# A minibinder for a loop-rich site on a tick sulfotransferase

This site on a putative sulfotransferase from hard ticks (Ixodidae) poses a problem of mixed chemistry. Its loops set valine and leucine beside polar and charged groups, so a binder must cover greasy surface while replacing the hydrogen bonds those groups make with water. All structures and binding effects described here are computed, not measured.

Target sequence: MYWYLYSLVTLTCMIQGSDAGSPVDSNLYIDSLLTTLVPLHARSLGLENVSLPNCAFKVPSTAVTNRDVSVELHGGWLLGLVSPGLARRGQCSAPGWLGMNITVGCYVSLDNAHLSYAGSAKGDNLLNTNRSIVLQAAPFSANALLEVTSTPGGVPRVRTWALQPFTFAVGTSPKLSLNTPRQATFDKEASKCAYASLSNVLLVAYREALERAVSATRLPLP

Starting 63-residue minibinder: SKEIEEIFRLLYEYAIALPGMTEEEFRKYFRSKGYSDEDFEDLMEQYRKNKPEMVEYLKKKFG

Modelled complex:
Amino acid sequence: MYWYLYSLVTLTCMIQGSDAGSPVDSNLYIDSLLTTLVPLHARSLGLENVSLPNCAFKVPSTAVTNRDVSVELHGGWLLGLVSPGLARRGQCSAPGWLGMNITVGCYVSLDNAHLSYAGSAKGDNLLNTNRSIVLQAAPFSANALLEVTSTPGGVPRVRTWALQPFTFAVGTSPKLSLNTPRQATFDKEASKCAYASLSNVLLVAYREALERAVSATRLPLP
Amino acid sequence: SKEIEEIFRLLYEYAIALPGMTEEEFRKYFRSKGYSDEDFEDLMEQYRKNKPEMVEYLKKKFG
Repeated sequence: MYWYLYSLVTLTCMIQGSDAGSPVDSNLYIDSLLTTLVPLHARSLGLENVSLPNCAFKVPSTAVTNRDVSVELHGGWLLGLVSPGLARRGQCSAPGWLGMNITVGCYVSLDNAHLSYAGSAKGDNLLNTNRSIVLQAAPFSANALLEVTSTPGGVPRVRTWALQPFTFAVGTSPKLSLNTPRQATFDKEASKCAYASLSNVLLVAYREALERAVSATRLPLP
Repeated sequence: SKEIEEIFRLLYEYAIALPGMTEEEFRKYFRSKGYSDEDFEDLMEQYRKNKPEMVEYLKKKFG
């Protein structure tokens, strides 16, 4: 009689006093992954400083008081994937069963990514001035869903790596003489270039860094 | 092109030929030519940000 009560109390206390199967276990796994292992593999894949494709676009005039703006961007760089690296956004799910696999889900913030371009903009005023510019673009409140899965005690794999919709904060130096509608079009077109380049790097090379990193450490048990 | 020439001529009148014209007087004059207040603000933003080059161009073109 008393052994059964002691065993029930001991089991309950052990379950309550342990963090096994909690979001904390998942947070620790993902933070270690993102701060240590992913930067190591991302650096070996050449992601510390990523050269970006050139981009060009046109911002149509809106009235006789302004001109089309021709924009050419080159010498682009993507930074932040290795140092400081991407970080967890919010709490992970507790380790849990999905079929016969253990699965951990987390959002990863993309906000440490930063793109810069050199380039030119011609036509921000009626004199059709051609300006040398530096364009900077950063994802804004941008997240990717990461899910990691394995059989119990097995080698983990990336189950999901999916970008959520996001936009960019865009700025130029010097600032261009654009009215509100032309500035909006400029920012949209620059964001298309930035998104195409960032998404390609994230879904190809950075995903490979994730796969290498997750394979190094077993998932926490539910 | 003829509208751009007219706009440059109006800007020359304000910036160079009629030094007593206030920005508000120029706004009313510009509006009287059939342009919107939004177009006026766009033109003036370009002028203020590029004033040395604009003034030099206008002097060469109409001076």

In the starting model, the binder's helix 1 lies against target Val64, Thr65, Leu126 and Leu127. Helix 3 and the following loop supply hydrogen bonds, while helix 4 covers target Asn125 and Leu127. A script chooses the changes, and each candidate is made from the current lead, the best design up to that point.

## The Val64–Asn66 loop of the target and its surroundings

Our calculations indicate that D42E strongly disfavors complex formation. In helix 3 of the binder, Asp42 hydrogen-bonds to target Thr65 and Asn66, rests against Asn179 and forms a salt bridge with Arg182. The candidate has no reliable bound arrangement. Glutamate keeps the charge but adds a methylene, which suggests that reach matters here.

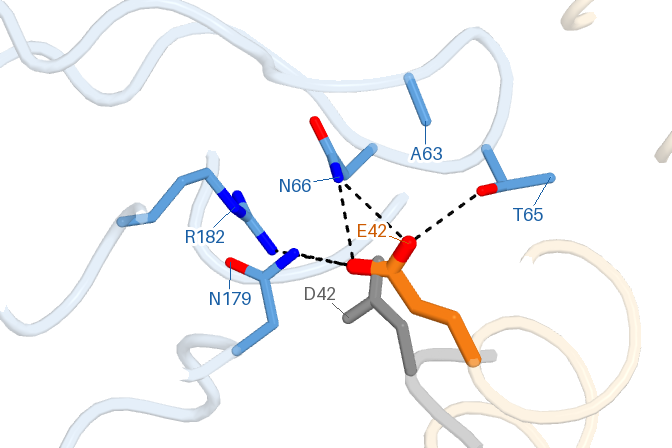
D42E beside target Thr65, Asn66, Asn179 and Arg182, with the old side chain gray, the new one orange and target residues blue. Only one of the repeated predictions is pictured each time, with dashes for its possible hydrogen bonds; only those that persist from model to model count as bonds in the text.

The sequence containing E3K is predicted to bind far more loosely. The binder's Glu3, in helix 1, lies against target Val64, and with lysine the complex cannot be placed with confidence. Charge reversal may be responsible, though that nonpolar contact does not explain so large a loss.

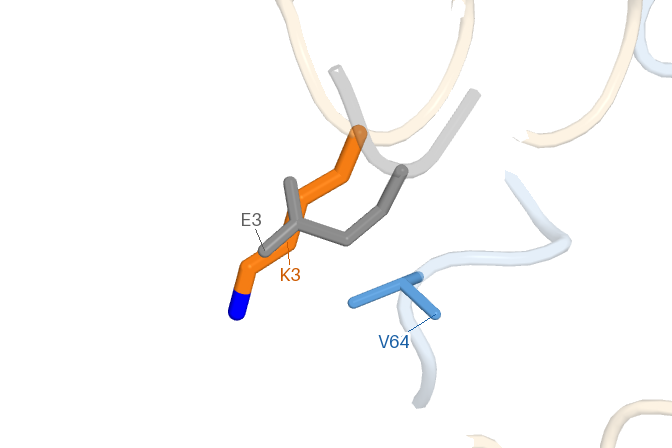
E3K beside target Val64.

Judged against the current lead, D42T+L43M confers greatly diminished predicted binding. Threonine removes the binder carboxylate that engages target Thr65, Asn66 and Arg182, while methionine replaces a leucine that only grazes target Leu126. No dependable complex emerges. The missing carboxylate is a plausible cause, but the two effects cannot be separated.

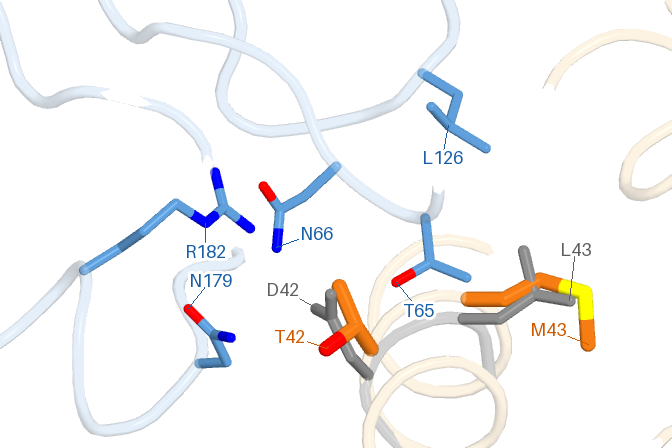
D42T+L43M laid onto the earlier design's pose, near target Thr65, Asn66, Leu126 and Arg182.

Once D42Q is introduced, the design is expected to become a much weaker binder. Glutamine can still hydrogen-bond, but it is longer than aspartate and has no charge to pair with target Arg182. Its placement is uncertain, so a poor fit to this polar cluster remains an inference.

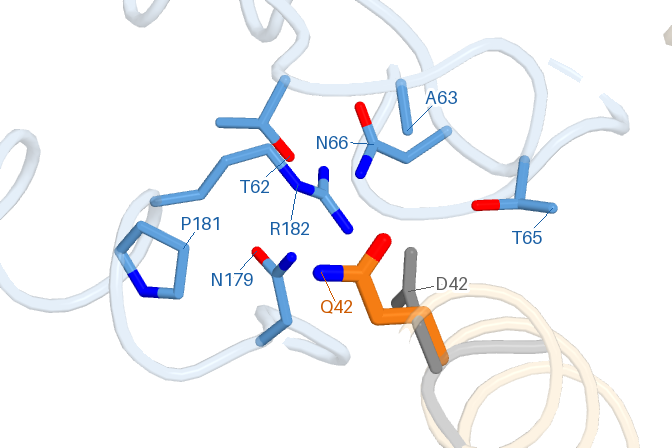
D42Q laid onto the earlier design's pose, near target Thr65, Asn66, Asn179 and Arg182.

M54T sharply weakens predicted binding. In helix 4, the binder's Met54 covers target Asn125 and Leu127, and the candidate yields no convincing bound structure. Short, beta-branched threonine probably covers this surface poorly, and it is also less suited to a helix.

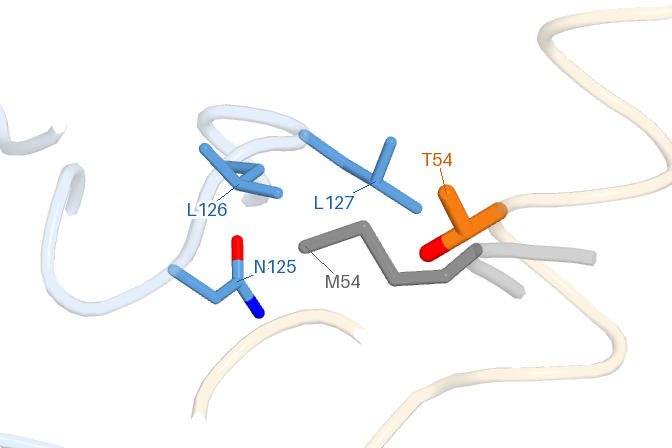
M54T beside target Asn125, Leu126 and Leu127.

The calculations indicate that D39H is roughly neutral toward complex formation. Histidine rests on target Thr65 from helix 3 just as aspartate does, and the binder's Asp42 gains contact with the same threonine. Position 39 appears not to need a negative charge. The starting design remains the current lead.

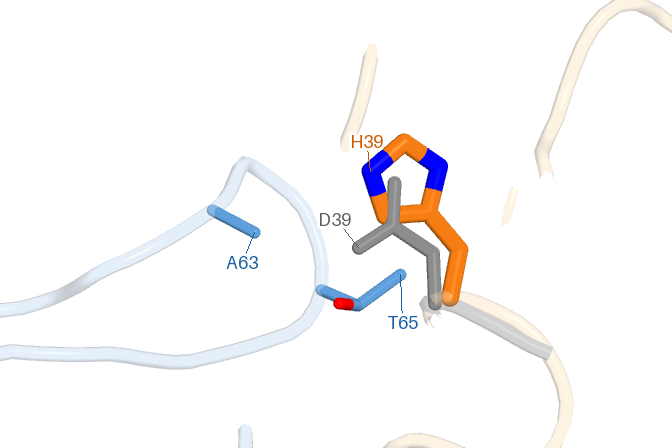
D39H beside target Ala63 and Thr65.

## The polar surface around target Arg131, Ser177 and Arg182

The sequence containing N50D binds more tightly in the prediction and becomes the current lead. In the binder loop after helix 3, Asn50 hydrogen-bonds to target Asn125, Arg131 and Ser177. Aspartate keeps the Asn125 bond, gives up Ser177 and forms a salt bridge with Arg131. Adding a complementary charge in nearly the same shape probably explains the gain. Nearby, binder Lys49 pairs with target Asp124.

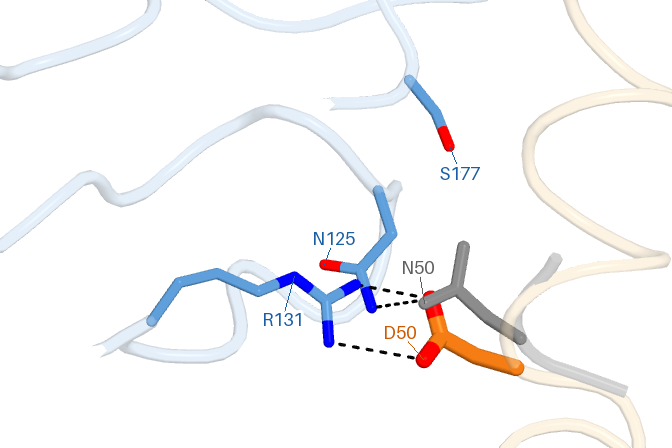
N50D beside target Asn125, Arg131 and Ser177.

Relative to the current lead, D42Y confers much poorer modelled binding. Tyrosine lies against target Asn66 and Asn179 and hydrogen-bonds to Arg182 and the Ser177 backbone, but the salt bridge is gone. Binder Gln46 also loses its bond to the target's Thr65 backbone, and binder Lys49 parts from target Asp124. The bulky ring seems to disturb its neighbors.

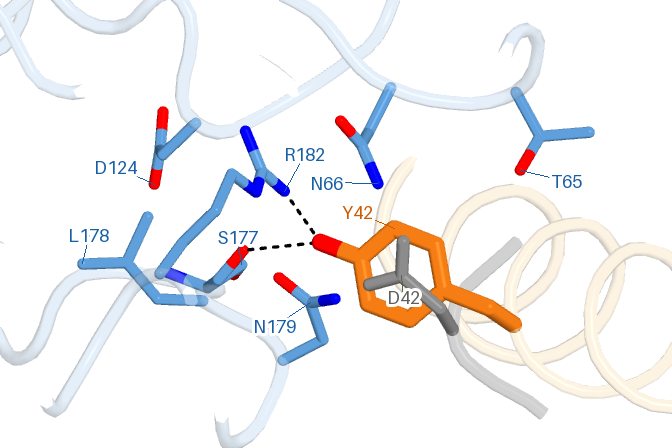
D42Y among target Asn66, Ser177, Asn179 and Arg182.

With D39A+K49I introduced, the design is predicted to become a far weaker binder. Alanine scarcely reaches target Thr65. Isoleucine rests on target Ser177 but loses lysine's salt bridge to Asp124 and hydrogen bond to the Lys175 backbone. Binder Asp42 also loses its salt bridge with target Arg182. These polar losses may account for the result, though neither change is tested alone.

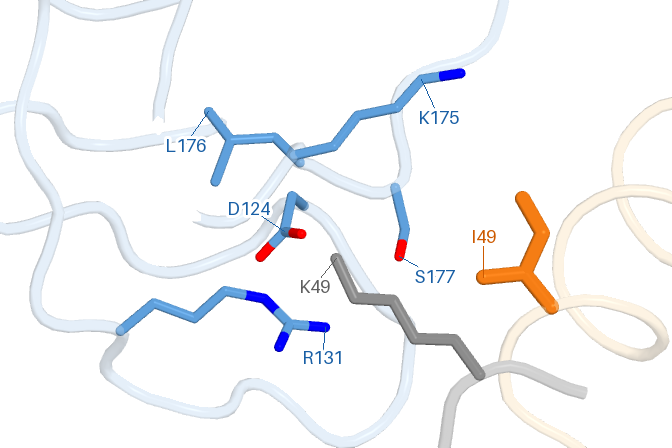
K49I beside target Asp124, Arg131, Lys175 and Ser177.

## Where binder helices 3 and 4 meet the target

E45H+M54F improves predicted binding, and both changes enter the current lead. Binder Glu45 only brushes target Ser177, whereas histidine lies against it and hydrogen-bonds to the Leu178 backbone. Binder Met54 by now contacts only target Leu127, while phenylalanine covers Asn125 too. Both rings plausibly fill out the interface, and neither can take sole credit.

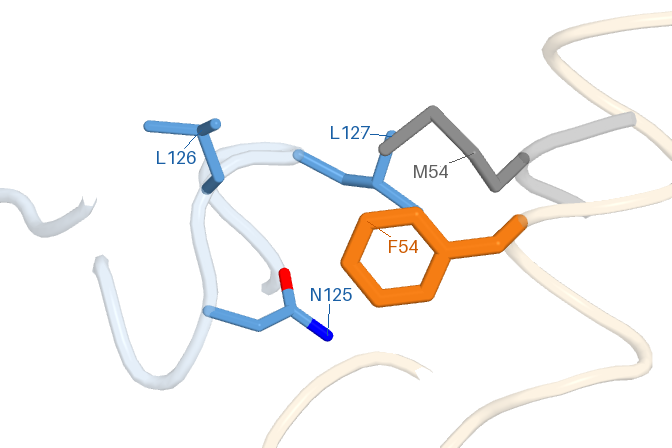
M54F beside target Asn125, Leu126 and Leu127.

Our calculations indicate that D42N+F54I strongly disfavors the complex. Binder Asp42 hydrogen-bonds to target Thr65, Asn66 and Asn179 in the current lead, but asparagine, despite its similar size, hardly engages them. Isoleucine keeps contact with target Leu127 and shifts from Asn125 to Leu126. Losing the charge, the ring or both could be responsible.

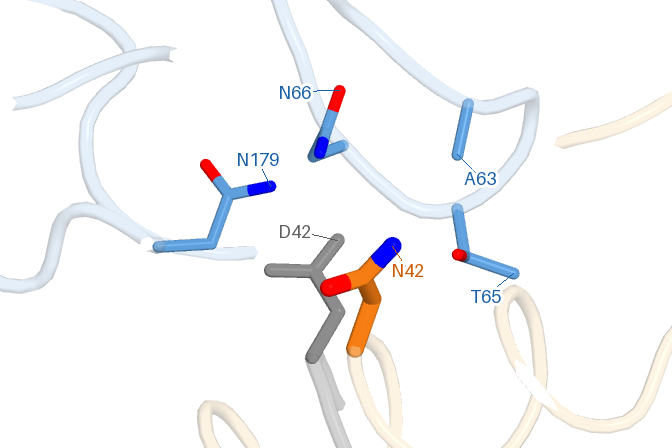
D42N beside target Ala63, Thr65, Asn66 and Asn179.

The sequence containing K49D is computed to bind more tightly and takes over as the current lead. Binder Lys49 stretches along target Lys175, Leu176 and Ser177, bonding to the Lys175 backbone. Aspartate instead sits against Ser177 and hydrogen-bonds to it, and binder Asp50 no longer lies close to the like charge of target Asp124. A short acid may suit the neighborhood of target Arg131 and Lys175 better than lysine, while offering a hydrogen bond that isoleucine cannot.

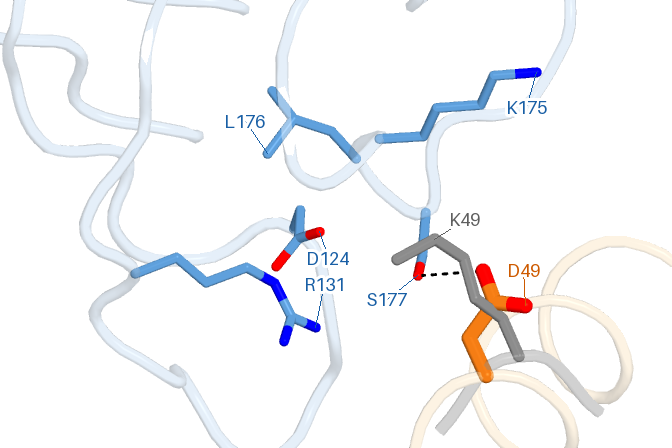
K49D beside target Asp124, Arg131, Lys175 and Ser177.

## The nonpolar patches at target Val64, Leu126 and Leu127

Judged against the current lead, I4Y+I7Y confers diminished predicted binding. In helix 1, binder Tyr4 reaches target Arg67 and Leu126 where isoleucine makes only glancing contacts, and Tyr7 retains target Val64 and Thr65. However, binder Tyr35 loses contact with target Val64, and binder Asp42 sits less snugly on target Thr65. The larger rings may displace existing packing.

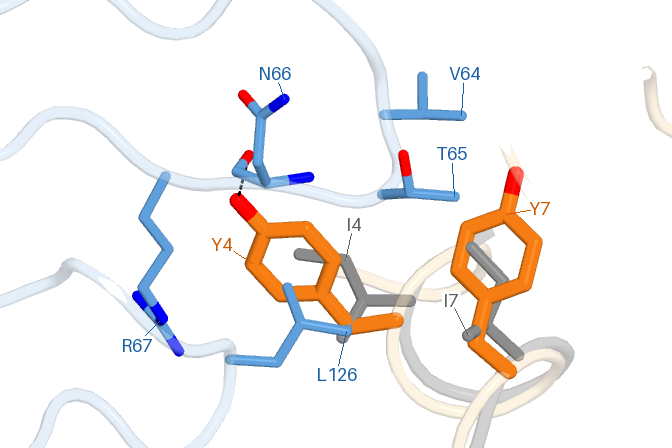
I4Y+I7Y beside target Val64, Thr65, Arg67 and Leu126.

Once H45E+F54M is introduced, the design becomes a much weaker binder in the model. Both positions return to their starting residues. Glutamate only skims target Leu178, where histidine covers it and Ser177, and methionine keeps target Leu127 but gives up Asn125. This reversal supports the value of the pair without showing which member matters more.

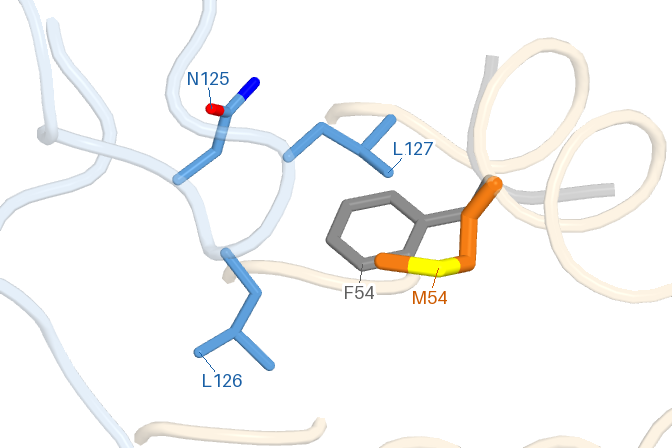
F54M beside target Asn125, Leu126 and Leu127.

E3Q+D39A has essentially no effect on predicted binding, so the current lead stands. Binder Gln3 still meets target Val64, and binder Ala39 still meets target Thr65. Neither acid appears essential. This hints that the earlier E3K loss comes from adding lysine, and that K49I drives the D39A+K49I loss, although those candidates have different backgrounds.

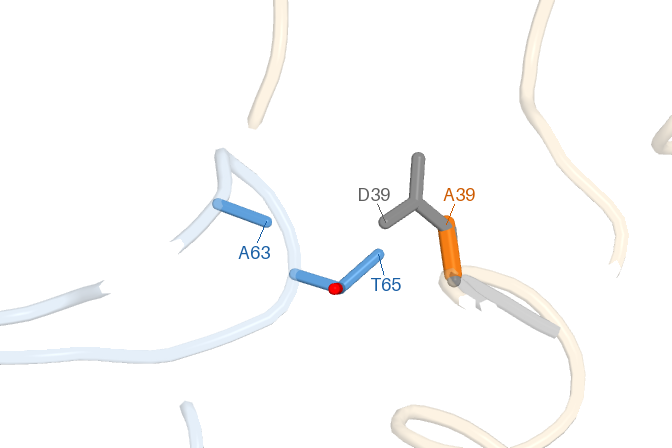
D39A beside target Ala63 and Thr65.

By our calculations, F8S+F30Y disfavors complex formation. Binder Phe8 covers target Leu126 and Leu127 from helix 1, whereas serine makes no lasting contact. In helix 2, either ring at position 30 only grazes target Thr65. Binder Ile7 and Tyr35 also slip off target Val64. Uncovering the leucines is the likelier cause, though it is not isolated.

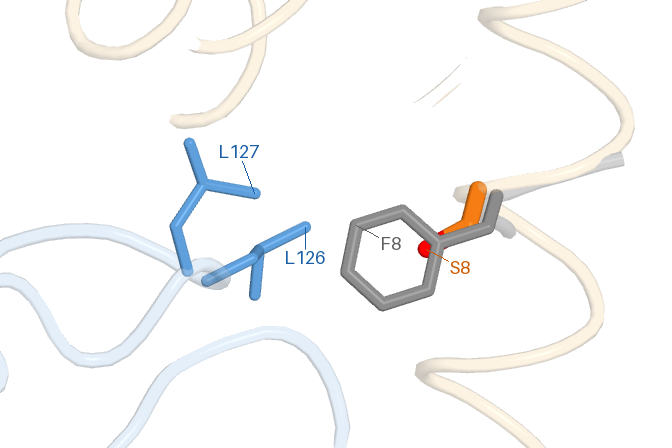
F8S beside target Leu126 and Leu127.

The sequence containing F8V+F54Y is expected to bind far more loosely. Binder Val8 hardly reaches target Leu126 and loses Leu127. Binder Tyr54 keeps phenylalanine's contacts with target Asn125 and Leu127 and adds a hydrogen bond to the Leu126 backbone. Lost nonpolar coverage may outweigh that bond, or the hydroxyl may carry a burial cost of its own.

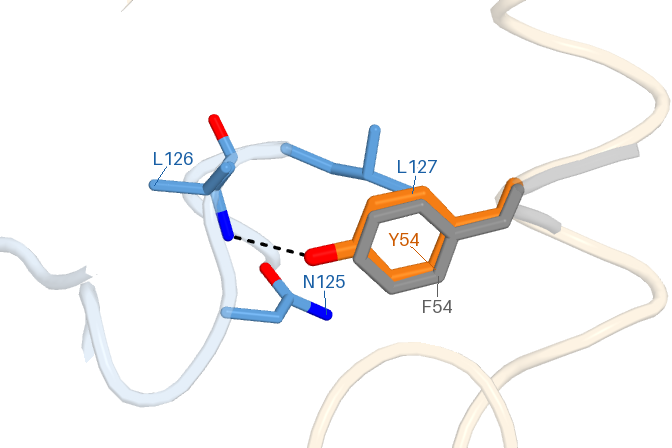
F54Y beside target Asn125, Leu126 and Leu127.

## The interface as a whole

The best design carries E45H+K49D+N50D+M54F. It is predicted to bind far better than the start, with a confidently modelled interface.

Final sequence: SKEIEEIFRLLYEYAIALPGMTEEEFRKYFRSKGYSDEDFEDLMHQYRDDKPEFVEYLKKKFG

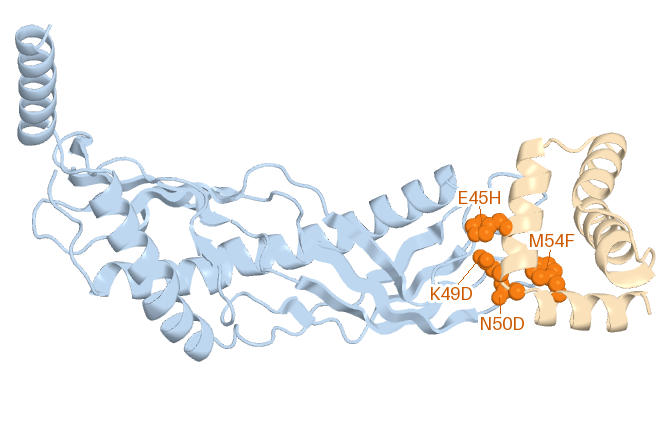
The whole final complex, with the target pale blue, the binder pale orange and side chains that differ from the start as orange spheres.

The predictions favor short acids facing the target's polar groups. Binder Asp42 bonds to target Thr65 and Asn66, binder Asp49 to target Ser177, and binder Asp50 to target Asn125 and Arg131. Among them, binder Gln46, which is never varied, bridges the backbones of target Thr65 and Leu126.

Around this center, the predictions favor broad rings. The binder's Phe8, Phe54 and the unvaried Tyr57 cover the target's Asn125–Leu127 stretch, while binder His45 lies on target Ser177 and Leu178. Support for Phe8, His45 and Phe54 comes from paired changes. Binder Ile7 and Tyr35 cover target Val64, and nearby binder positions are more forgiving, with glutamine tolerated at 3 and histidine or alanine at 39.

The models argue against replacing the binder's Asp42, even with a close relative, and against lysine at 3 or threonine at 54. Less directly, they disfavor isoleucine at 49, small side chains at 8 and tyrosines at both 4 and 7. Added contacts appear to be worth little here when they come at the expense of the polar center or the existing nonpolar packing.